# Mutating an antibody Fv against a bacterial lysozyme

The target was a lysozyme from Pseudomonadota.

Target sequence: MGVGHTGSDVRKGQTITREQSQALLSADLARFEGAVNRLGGKMTQGQFDALVSFAFNLGIGALAKSTLLKKHQAGDYAGAAKEFARWNKAGGKVLAGLVKRRAAEAALYQA

Starting Fv, numbered sequentially along each chain: VH: QITLKESGPTLVKPTQTLTLTCTFSGFSLDDPAIDVSWIRQPPGKALEWLALIYYDDSTQNNPSLKSRLTVTKDTSKNQVVLTMTNMDPVDTATYYCARDDTKIGFDYWGQGTLVTVSS VL: DIQMTQSPSSLSTSVGDRVTITCRASQGIYNDVAWYQQKPGKAPKLLIYEASTLQSGVASRFSGSGSGTDFTFTISSLQPEDVATYFCQQALLYPFTFGQGTKLEIK

Here is the predicted structure of the unmutated complex.
């Protein structure tokens, strides 16, 4: 089930149909994948997928300007992996869903 | 409640080094989504981004200025410092510091300080 | 560096008119464009980011659209307080770059 899922139907993200959500995600995903290829250079599949997930959630601009990407581009992959966990806030508050998402992304990045 | 303010000399001679201090309040630089940039604007001309400093003290500098720029910070004083070497009359501009929220952009700016470079 | 080219460089129009300013990037920047308003002697004020998202506290008559290389900024109904210079900015790659500005006047 959908992006950012967790506690299923408390999720307002289901206000549009699953099919509509899927179509929008597919179009946007291609755009994010293109941006990550441009920004990330040579990558493992895990690194690519983690960066795409990060950019999809936070925006291409946030990835492009991040110390995460700066460390990745410098080949400091261990340092870049640690950066995911720092991106766990929305509206100034730490959100458990973001903490979980960042941890999954960091694990994928290092896979 | 978020504020930034530039301070430093308003007149420098060619070849001298300019040092400007940005004093800010209402936010901290320990968040990876927030940084501080220096941006200048020559009279009547476009804005030019100069440099930024991240929460971990790493920086990005505009390559067109060829290492003339150094940015440092002192988190205990809520200050970011720009040093620019070998000033020339073409560097006459209003210098701003601005907060960059990486999702939003330059959302808060100092009032700017005009620096004139002349003999 | 990514060049941002604005058009027109100046515009004189009447209160109530629709204003359109365009900005073109020299290479694709997705939606990573911001628009700023600057009044004489003042620092720029952010109006729009990510091409179309209105900054908090900004009047709804301001809007933006576009992606890739071509971006448009619109004031739906010009007000006297909108007299200013407007800039686009790309926010994707260092060095960040700004358009040369569009000076808006009321005739």
């Amino acid at each position: 089930m959908g992006v950012g899922h967790t506690g299923s139907d408390v999720r307002k993200g289901q206000t549009i149909t699953r099919e509509q959500s899927q179509a929008l995600l597919s179009a946007d995903l291609a755009r994010f994948e293109g941006a990550v290829n441009r920004l990330g250079g040579k990558m493992t599949q895990g690194q690519f997928d983690a960066l795409v997930s990060f950019a999809f959630n936070l925006g291409i601009g946030a990835l492009a300007k991040s110390t995460l990407l700066k460390k990745h581009q410098a080949g400091d992959y261990a340092g870049a992996a640690k950066e995911f966990a720092r991106w766990n806030k929305a509206g100034g508050k730490v959100l458990a869903g973001l903490v979980k998402r960042r941890a999954a992304e960091a694990a994928l990045y290092q896979a | 409640q978020i504020t930034l303010k530039e301070s430093g000399p308003t007149l420098v001679k060619p070849t001298q080094t300019l040092t400007l201090t940005c004093t800010f309040s209402g936010f901290s630089l320990d968040d990876p989504a927030i940084d501080v940039s220096w941006i200048r604007q020559p009279p009547g001309k476009a804005l030019e981004w100069l440099a930024l400093i991240y929460y971990d003290d790493s920086t990005q500098n505009n390559p067109s200025l060829k290492s003339r720029l150094t940015v440092t910070k002192d988190t205990s004083k809520n200050q970011v410092v720009l040093t620019m070497t070998n000033m020339d009359p073409v560097d006459t501009a209003t210098y701003y510091c601005a907060r960059d929220d990486t999702k939003i952009g330059f959302d808060y700016w100092g009032q700017g300080t005009l620096v004139t470079v002349s003999s | 560096d990514i060049q941002m080219t604005q058009s027109p460089s100046s515009l004189s129009t009447s209160v109530g008119d629709r204003v359109t300013i365009t900005c073109r990037a020299s290479q694709g920047i997705y939606n990573d464009v911001a628009w700023y308003q600057q009044k004489p002697g003042k620092a720029p004020k952010l109006l729009i980011y990510e091409a179309s998202t209105l900054q908090s506290g900004v009047a709804s008559r301001f809007s933006g659209s576009g992606s890739g290389t071509d971006f448009t900024f619109t004031i739906s109904s010009l007000q006297p307080e909108d007299v200013a210079t407007y800039f686009c900015q790309q926010a994707l790659l260092y060095p960040f770059t700004f358009g040369q500005g569009t000076k808006l006047e009321i005739k």

Every structure and binding outcome here was predicted by modeling rather than measured.

## Round 1

The mutations were isoleucine in place of heavy Asp31, which grazed target Lys89, and leucine in place of heavy Pro32, which rested against target Arg86 and Trp87. When introduced together, they were predicted to impair binding severely, and the starting design remained the current lead.

No reliable pose emerged. Proline may have held this loop in shape, but either mutation could have been responsible.

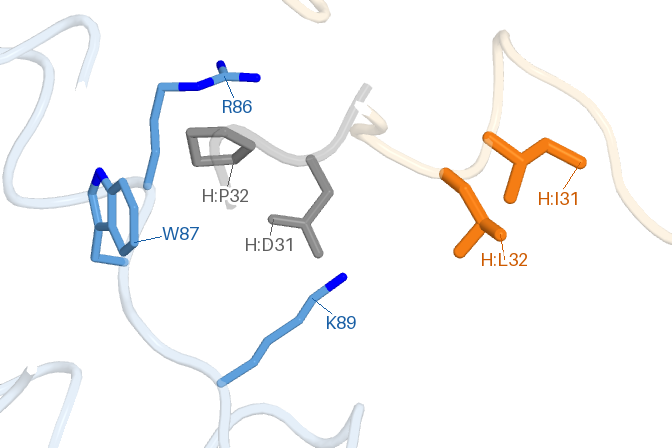
Heavy Ile31 and Leu32 overlaid on the earlier pose near target Arg86, Trp87 and Lys89, with old side chains gray, new ones orange and target residues blue. The close-ups each come from a single predicted structure, whose polar contacts are dashed; a bond that most other predictions lack is treated as absent in the text.

## Round 2

Valine went in place of heavy Thr59, whose backbone hydrogen-bonded to target Lys70. The predicted call was worse binding, and threonine stayed.

The variant could not be placed with confidence. Valine offers the same backbone groups, so the original contact did not explain the result.

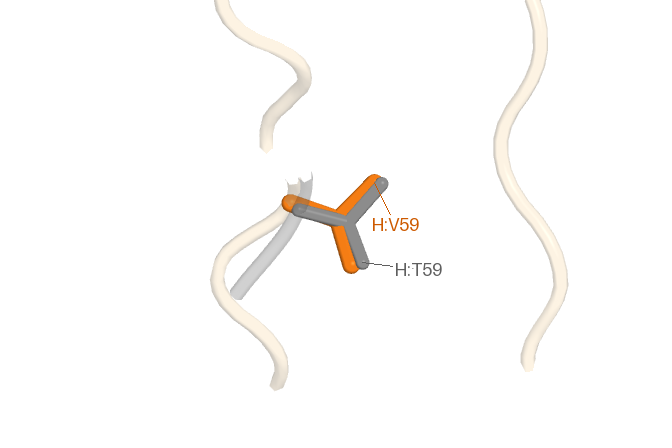
Valine in place of heavy Thr59, with no target residue near enough to draw.

## Round 3

This round put methionine in place of heavy Tyr55 and glutamate in place of heavy Asp56. The tyrosine had lain against target Thr67 and Arg86 and hydrogen-bonded to Glu83 and Arg86; the aspartate had formed a salt bridge with target Lys71. As a result of the pair, much predicted affinity was lost, and both were discarded.

The binding geometry was uncertain. Methionine lacks tyrosine's ring and hydroxyl, and the longer glutamate might have misplaced its charge.

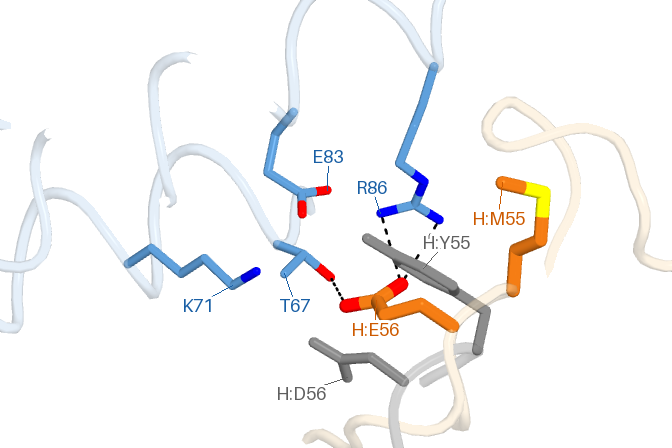
Heavy Met55 and Glu56 with target Thr67, Lys71, Glu83 and Arg86.

## Round 4

Histidine went in place of heavy Asp35, which had no consistent target contact. For this variant, modeled binding improved, and it became the current lead.

His35 hydrogen-bonded to the backbone of target Lys65, heavy Asp100 packed against that lysine, and heavy Thr102 gained packing and a backbone-to-backbone bond with target Ala62. Heavy Tyr54 and Thr102 lost their hydrogen bonds to target Lys65, as did light Asp32 to target Gly61. Histidine's greater reach and ability to donate a hydrogen bond plausibly made the trade worthwhile.

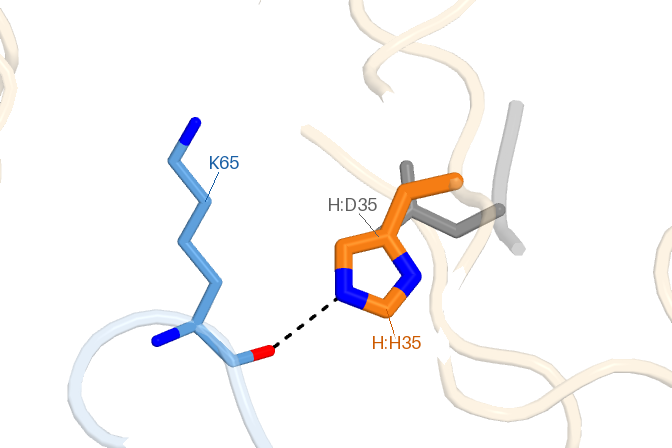
Histidine in place of heavy Asp35, beside target Lys65.

## Round 5

Alanine went in place of heavy Thr102, which touched target Ala62 and Lys65 and shared a backbone bond with Ala62. In this binder, the mutation had essentially no predicted effect and was not kept.

Alanine gave up the Ala62 packing but preserved the other contacts, suggesting that threonine's extra atoms contributed little.

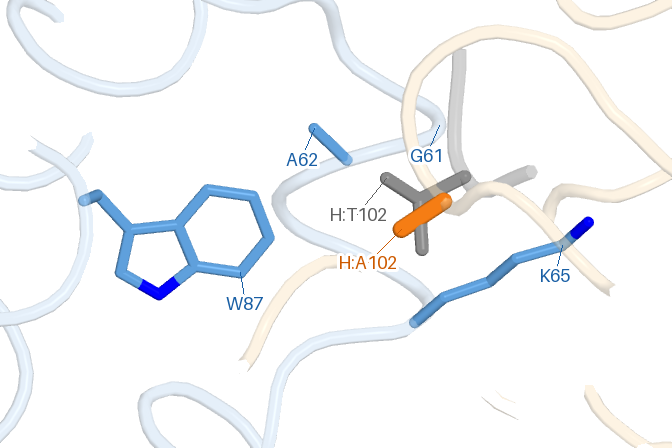
Alanine in place of heavy Thr102, near target Ala62 and Lys65.

## Round 6

Aspartate in place of heavy Tyr55 accompanied arginine in place of light Leu92. The tyrosine had packed against target Thr67, Glu83 and Arg86, hydrogen-bonding to the last two; the leucine had skimmed target Arg38, Leu39, Ile60 and Ala64. The computed call was far worse binding, so the current lead stood.

Without a dependable pose, the cause remained speculative. Each new charge could have met repulsion, aspartate from target Glu83 and arginine from target Arg38.

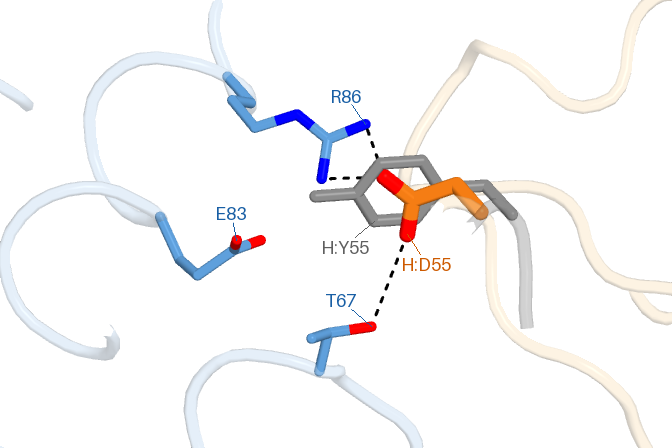
Aspartate in place of heavy Tyr55, with target Thr67, Glu83 and Arg86.

## Round 7

Tryptophan went in place of light Gly28, whose backbone hydrogen-bonded to target Arg38. Predicted affinity was neither appreciably gained nor lost, and glycine stayed.

The backbone bond survived, and the large ring apparently found nothing useful to grip.

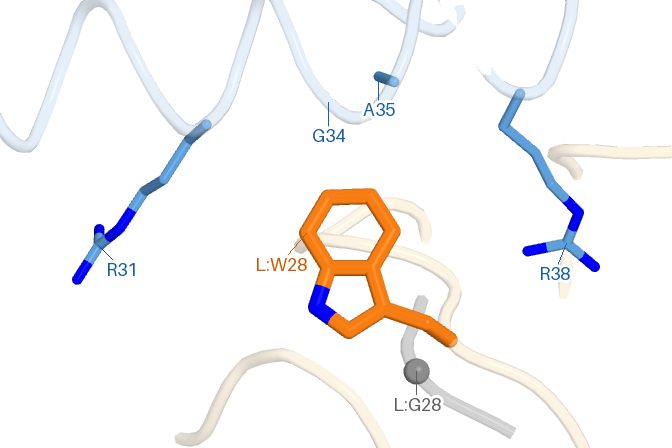
Tryptophan in place of light Gly28, near target Arg31, Gly34, Ala35 and Arg38.

## Round 8

Isoleucine went in place of heavy Tyr55, the partner of target Thr67, Glu83 and Arg86, and aspartate in place of heavy Gly105, which scarcely reached target Lys65. For this variant, modeled binding persisted about unchanged, and neither mutation was kept.

Ile55 touched only target Arg86, Asp105 formed a salt bridge with target Lys65, and heavy Thr102 lost its backbone bond to target Ala62. The bridge may have offset the losses, or the tyrosine may have mattered less than its contacts suggested.

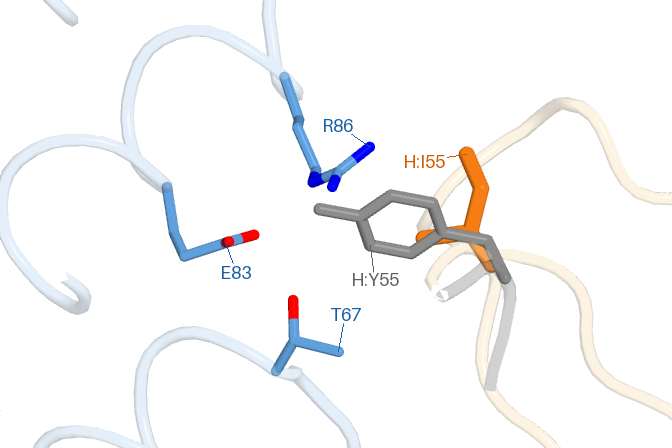
Isoleucine in place of heavy Tyr55, with target Thr67, Glu83 and Arg86.

## Round 9

Serine in place of heavy Ala33, which leaned on target Trp87, joined alanine in place of heavy Thr102, which contacted target Ala62 and Lys65. Introduced together, they had no clear effect on predicted binding and were dropped.

Ser33 still met Trp87, and Ala102 behaved as in round 5. Small side chains seemed sufficient at both positions.

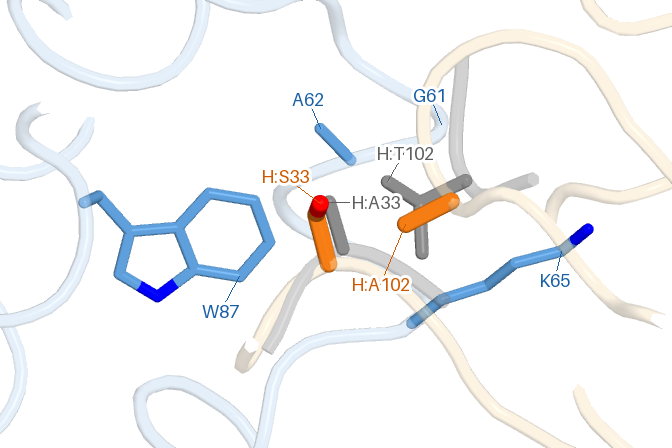
Heavy Ser33 and Ala102 with target Ala62, Lys65 and Trp87.

## Round 10

Tyrosine went in place of light Gly28, the backbone partner of target Arg38. The predicted call was no real difference, leaving the current lead unchanged.

The backbone bond persisted, and light Asn31 gained a hydrogen bond to target Arg31 without evident benefit. As with tryptophan, the side chain appeared incidental.

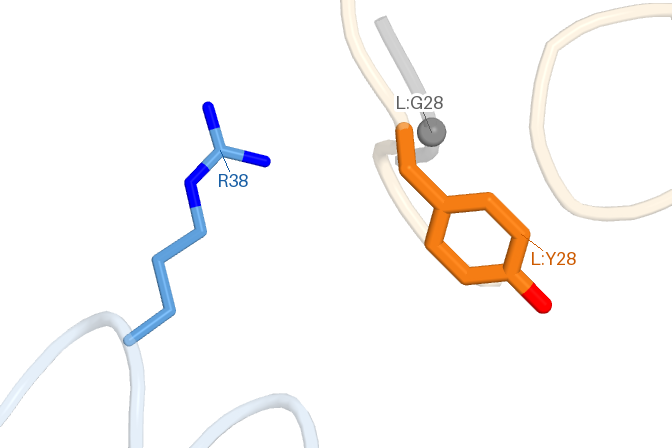
Tyrosine in place of light Gly28, beside target Arg38.

## Round 11

Phenylalanine went in place of light Leu93, which only brushed target Arg38 and Leu39. As a result, predicted affinity was gained, and the mutation joined heavy His35 in the current lead.

Phe93 packed against both residues, although heavy Thr102 lost its backbone bond to target Ala62. The broad ring probably covered nonpolar surface that leucine could hardly reach, including arginine's hydrocarbon stem.

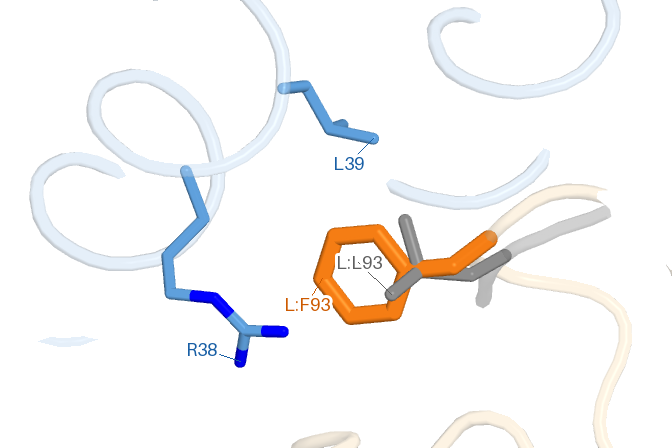
Phenylalanine in place of light Leu93, with target Arg38 and Leu39.

## Round 12

Asparagine went in place of heavy Lys103, which had no lasting target contact, and leucine in place of light Phe96, which lay against target Lys65. For this variant, binding was expected to improve, and both mutations were carried forward.

Asn103 hydrogen-bonded to the backbones of target Leu58 and Ala62. Leu96 kept the Lys65 contact, and light Tyr94 gained packing there. Heavy Tyr55 lost its hydrogen bond to target Arg86, and light Tyr30 its packing with target Ile60. An amide suits exposed backbone, and shedding positive charge may have helped at this basic site, but neither mutation was tested alone.

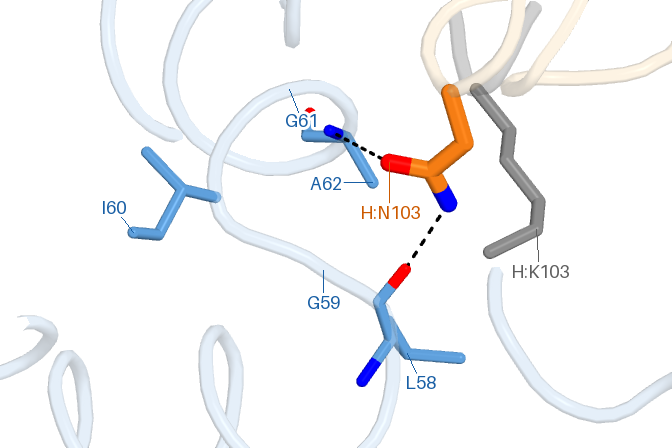
Asparagine in place of heavy Lys103, alongside target Leu58 through Ala62.

## Round 13

Histidine went in place of heavy Thr102, which now rested only on target Lys65. When introduced into this binder, it was predicted to impair binding greatly and was rejected.

His102 packed against target Ala62 and hydrogen-bonded through its backbone to Lys65. Heavy Asn103 gained a bond to the backbone of target Gly61, while light Leu96 lost contact with Lys65. These contacts did not explain so large a drop. Since alanine had been tolerated, the bulkier ring may have crowded the site.

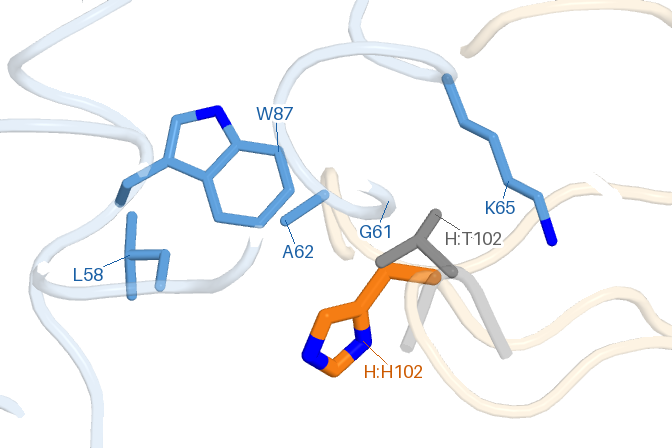
Histidine in place of heavy Thr102, near target Gly61, Ala62 and Lys65.

## Round 14

Leucine went in place of light Asp32, which lightly touched target Ile60 and Gly61, and phenylalanine in place of light Tyr94, which flanked target Lys65. The computed call was better binding, and both entered the current lead.

Leu32 settled against Ile60 and Gly61, while Phe94 maintained the Lys65 contact. Light Tyr30 hydrogen-bonded to target Arg38 and regained packing with target Ile60, which light Leu92 relinquished; heavy Asn103 added packing with target Ala62. Leucine plausibly suited this nonpolar patch better than a carboxylate, though the two mutations' contributions could not be separated.

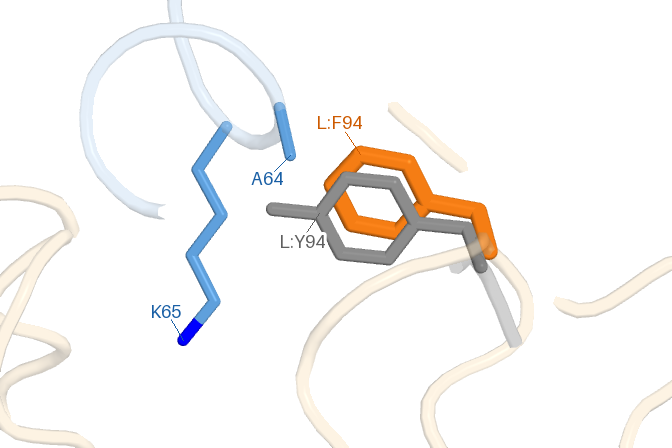
Phenylalanine in place of light Tyr94, with target Ala64 and Lys65.

## Round 15

Lysine went in place of heavy Tyr54, which covered target Ser66, Thr67 and Lys70, and isoleucine in place of heavy Asp101, which grazed target Lys65. As a result, predicted affinity fell sharply, and neither was kept.

No trustworthy pose was found. Losing the ring, or making the binder more positive near target lysines, could have caused the decline.

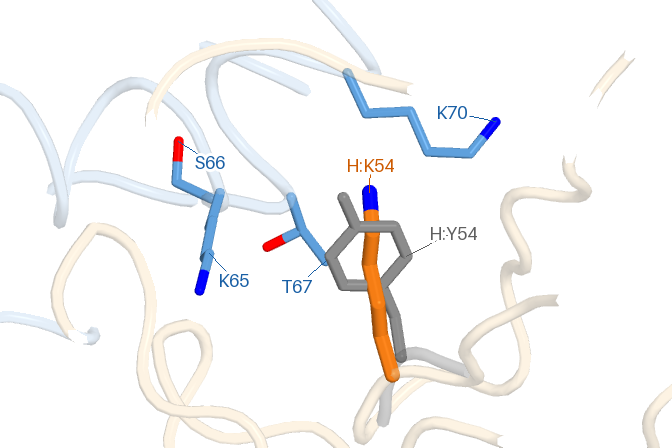
Lysine in place of heavy Tyr54, overlaid on the earlier pose near target Lys65, Ser66, Thr67 and Lys70.

## The final design and what the target favored

The best design came from round 14 and was predicted to bind far better than the start, with a confidently modeled interface. It carried heavy His35 and Asn103 and light Leu32, Phe93, Phe94 and Leu96.

Final sequence: VH: QITLKESGPTLVKPTQTLTLTCTFSGFSLDDPAIHVSWIRQPPGKALEWLALIYYDDSTQNNPSLKSRLTVTKDTSKNQVVLTMTNMDPVDTATYYCARDDTNIGFDYWGQGTLVTVSS VL: DIQMTQSPSSLSTSVGDRVTITCRASQGIYNLVAWYQQKPGKAPKLLIYEASTLQSGVASRFSGSGSGTDFTFTISSLQPEDVATYFCQQALFFPLTFGQGTKLEIK

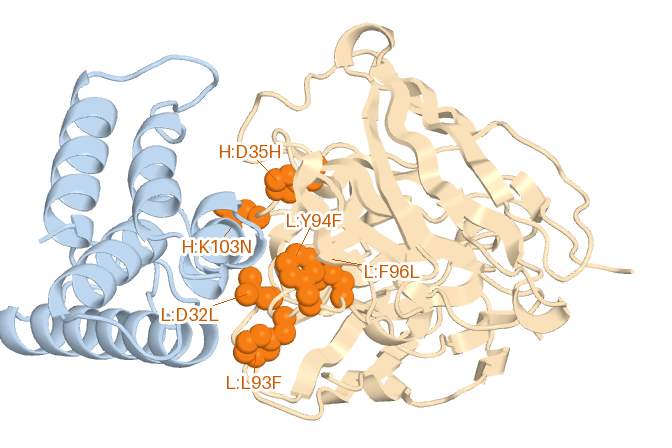
The final complex, with the target pale blue, the binder pale orange and side chains differing from the start as orange spheres.

The predictions favored surrounding target Lys65, with an acid at heavy 100 for its charge, histidine at heavy 35 for its backbone, and nonpolar side chains at light 94 and 96 for packing. They also favored designs with hydrophobic cover over target Arg38, Leu39 and Ile60, supplied by light Tyr30, Leu32, Leu92 and Phe93, and a neutral amide at heavy 103 facing the backbones of target Leu58 and Ala62.

Elsewhere, the favored designs kept heavy Pro32 and a small residue at heavy 33 against target Trp87, aromatic rings at heavy 54 and 55 around target Thr67, and heavy Asp56 opposite target Lys71, although these positions were changed only in paired mutations. Enlarging light Gly28 brought no predicted benefit. The predictions argued against histidine's bulk at heavy 102, valine at heavy 59 and, more tentatively, new charges beside like charges on the target.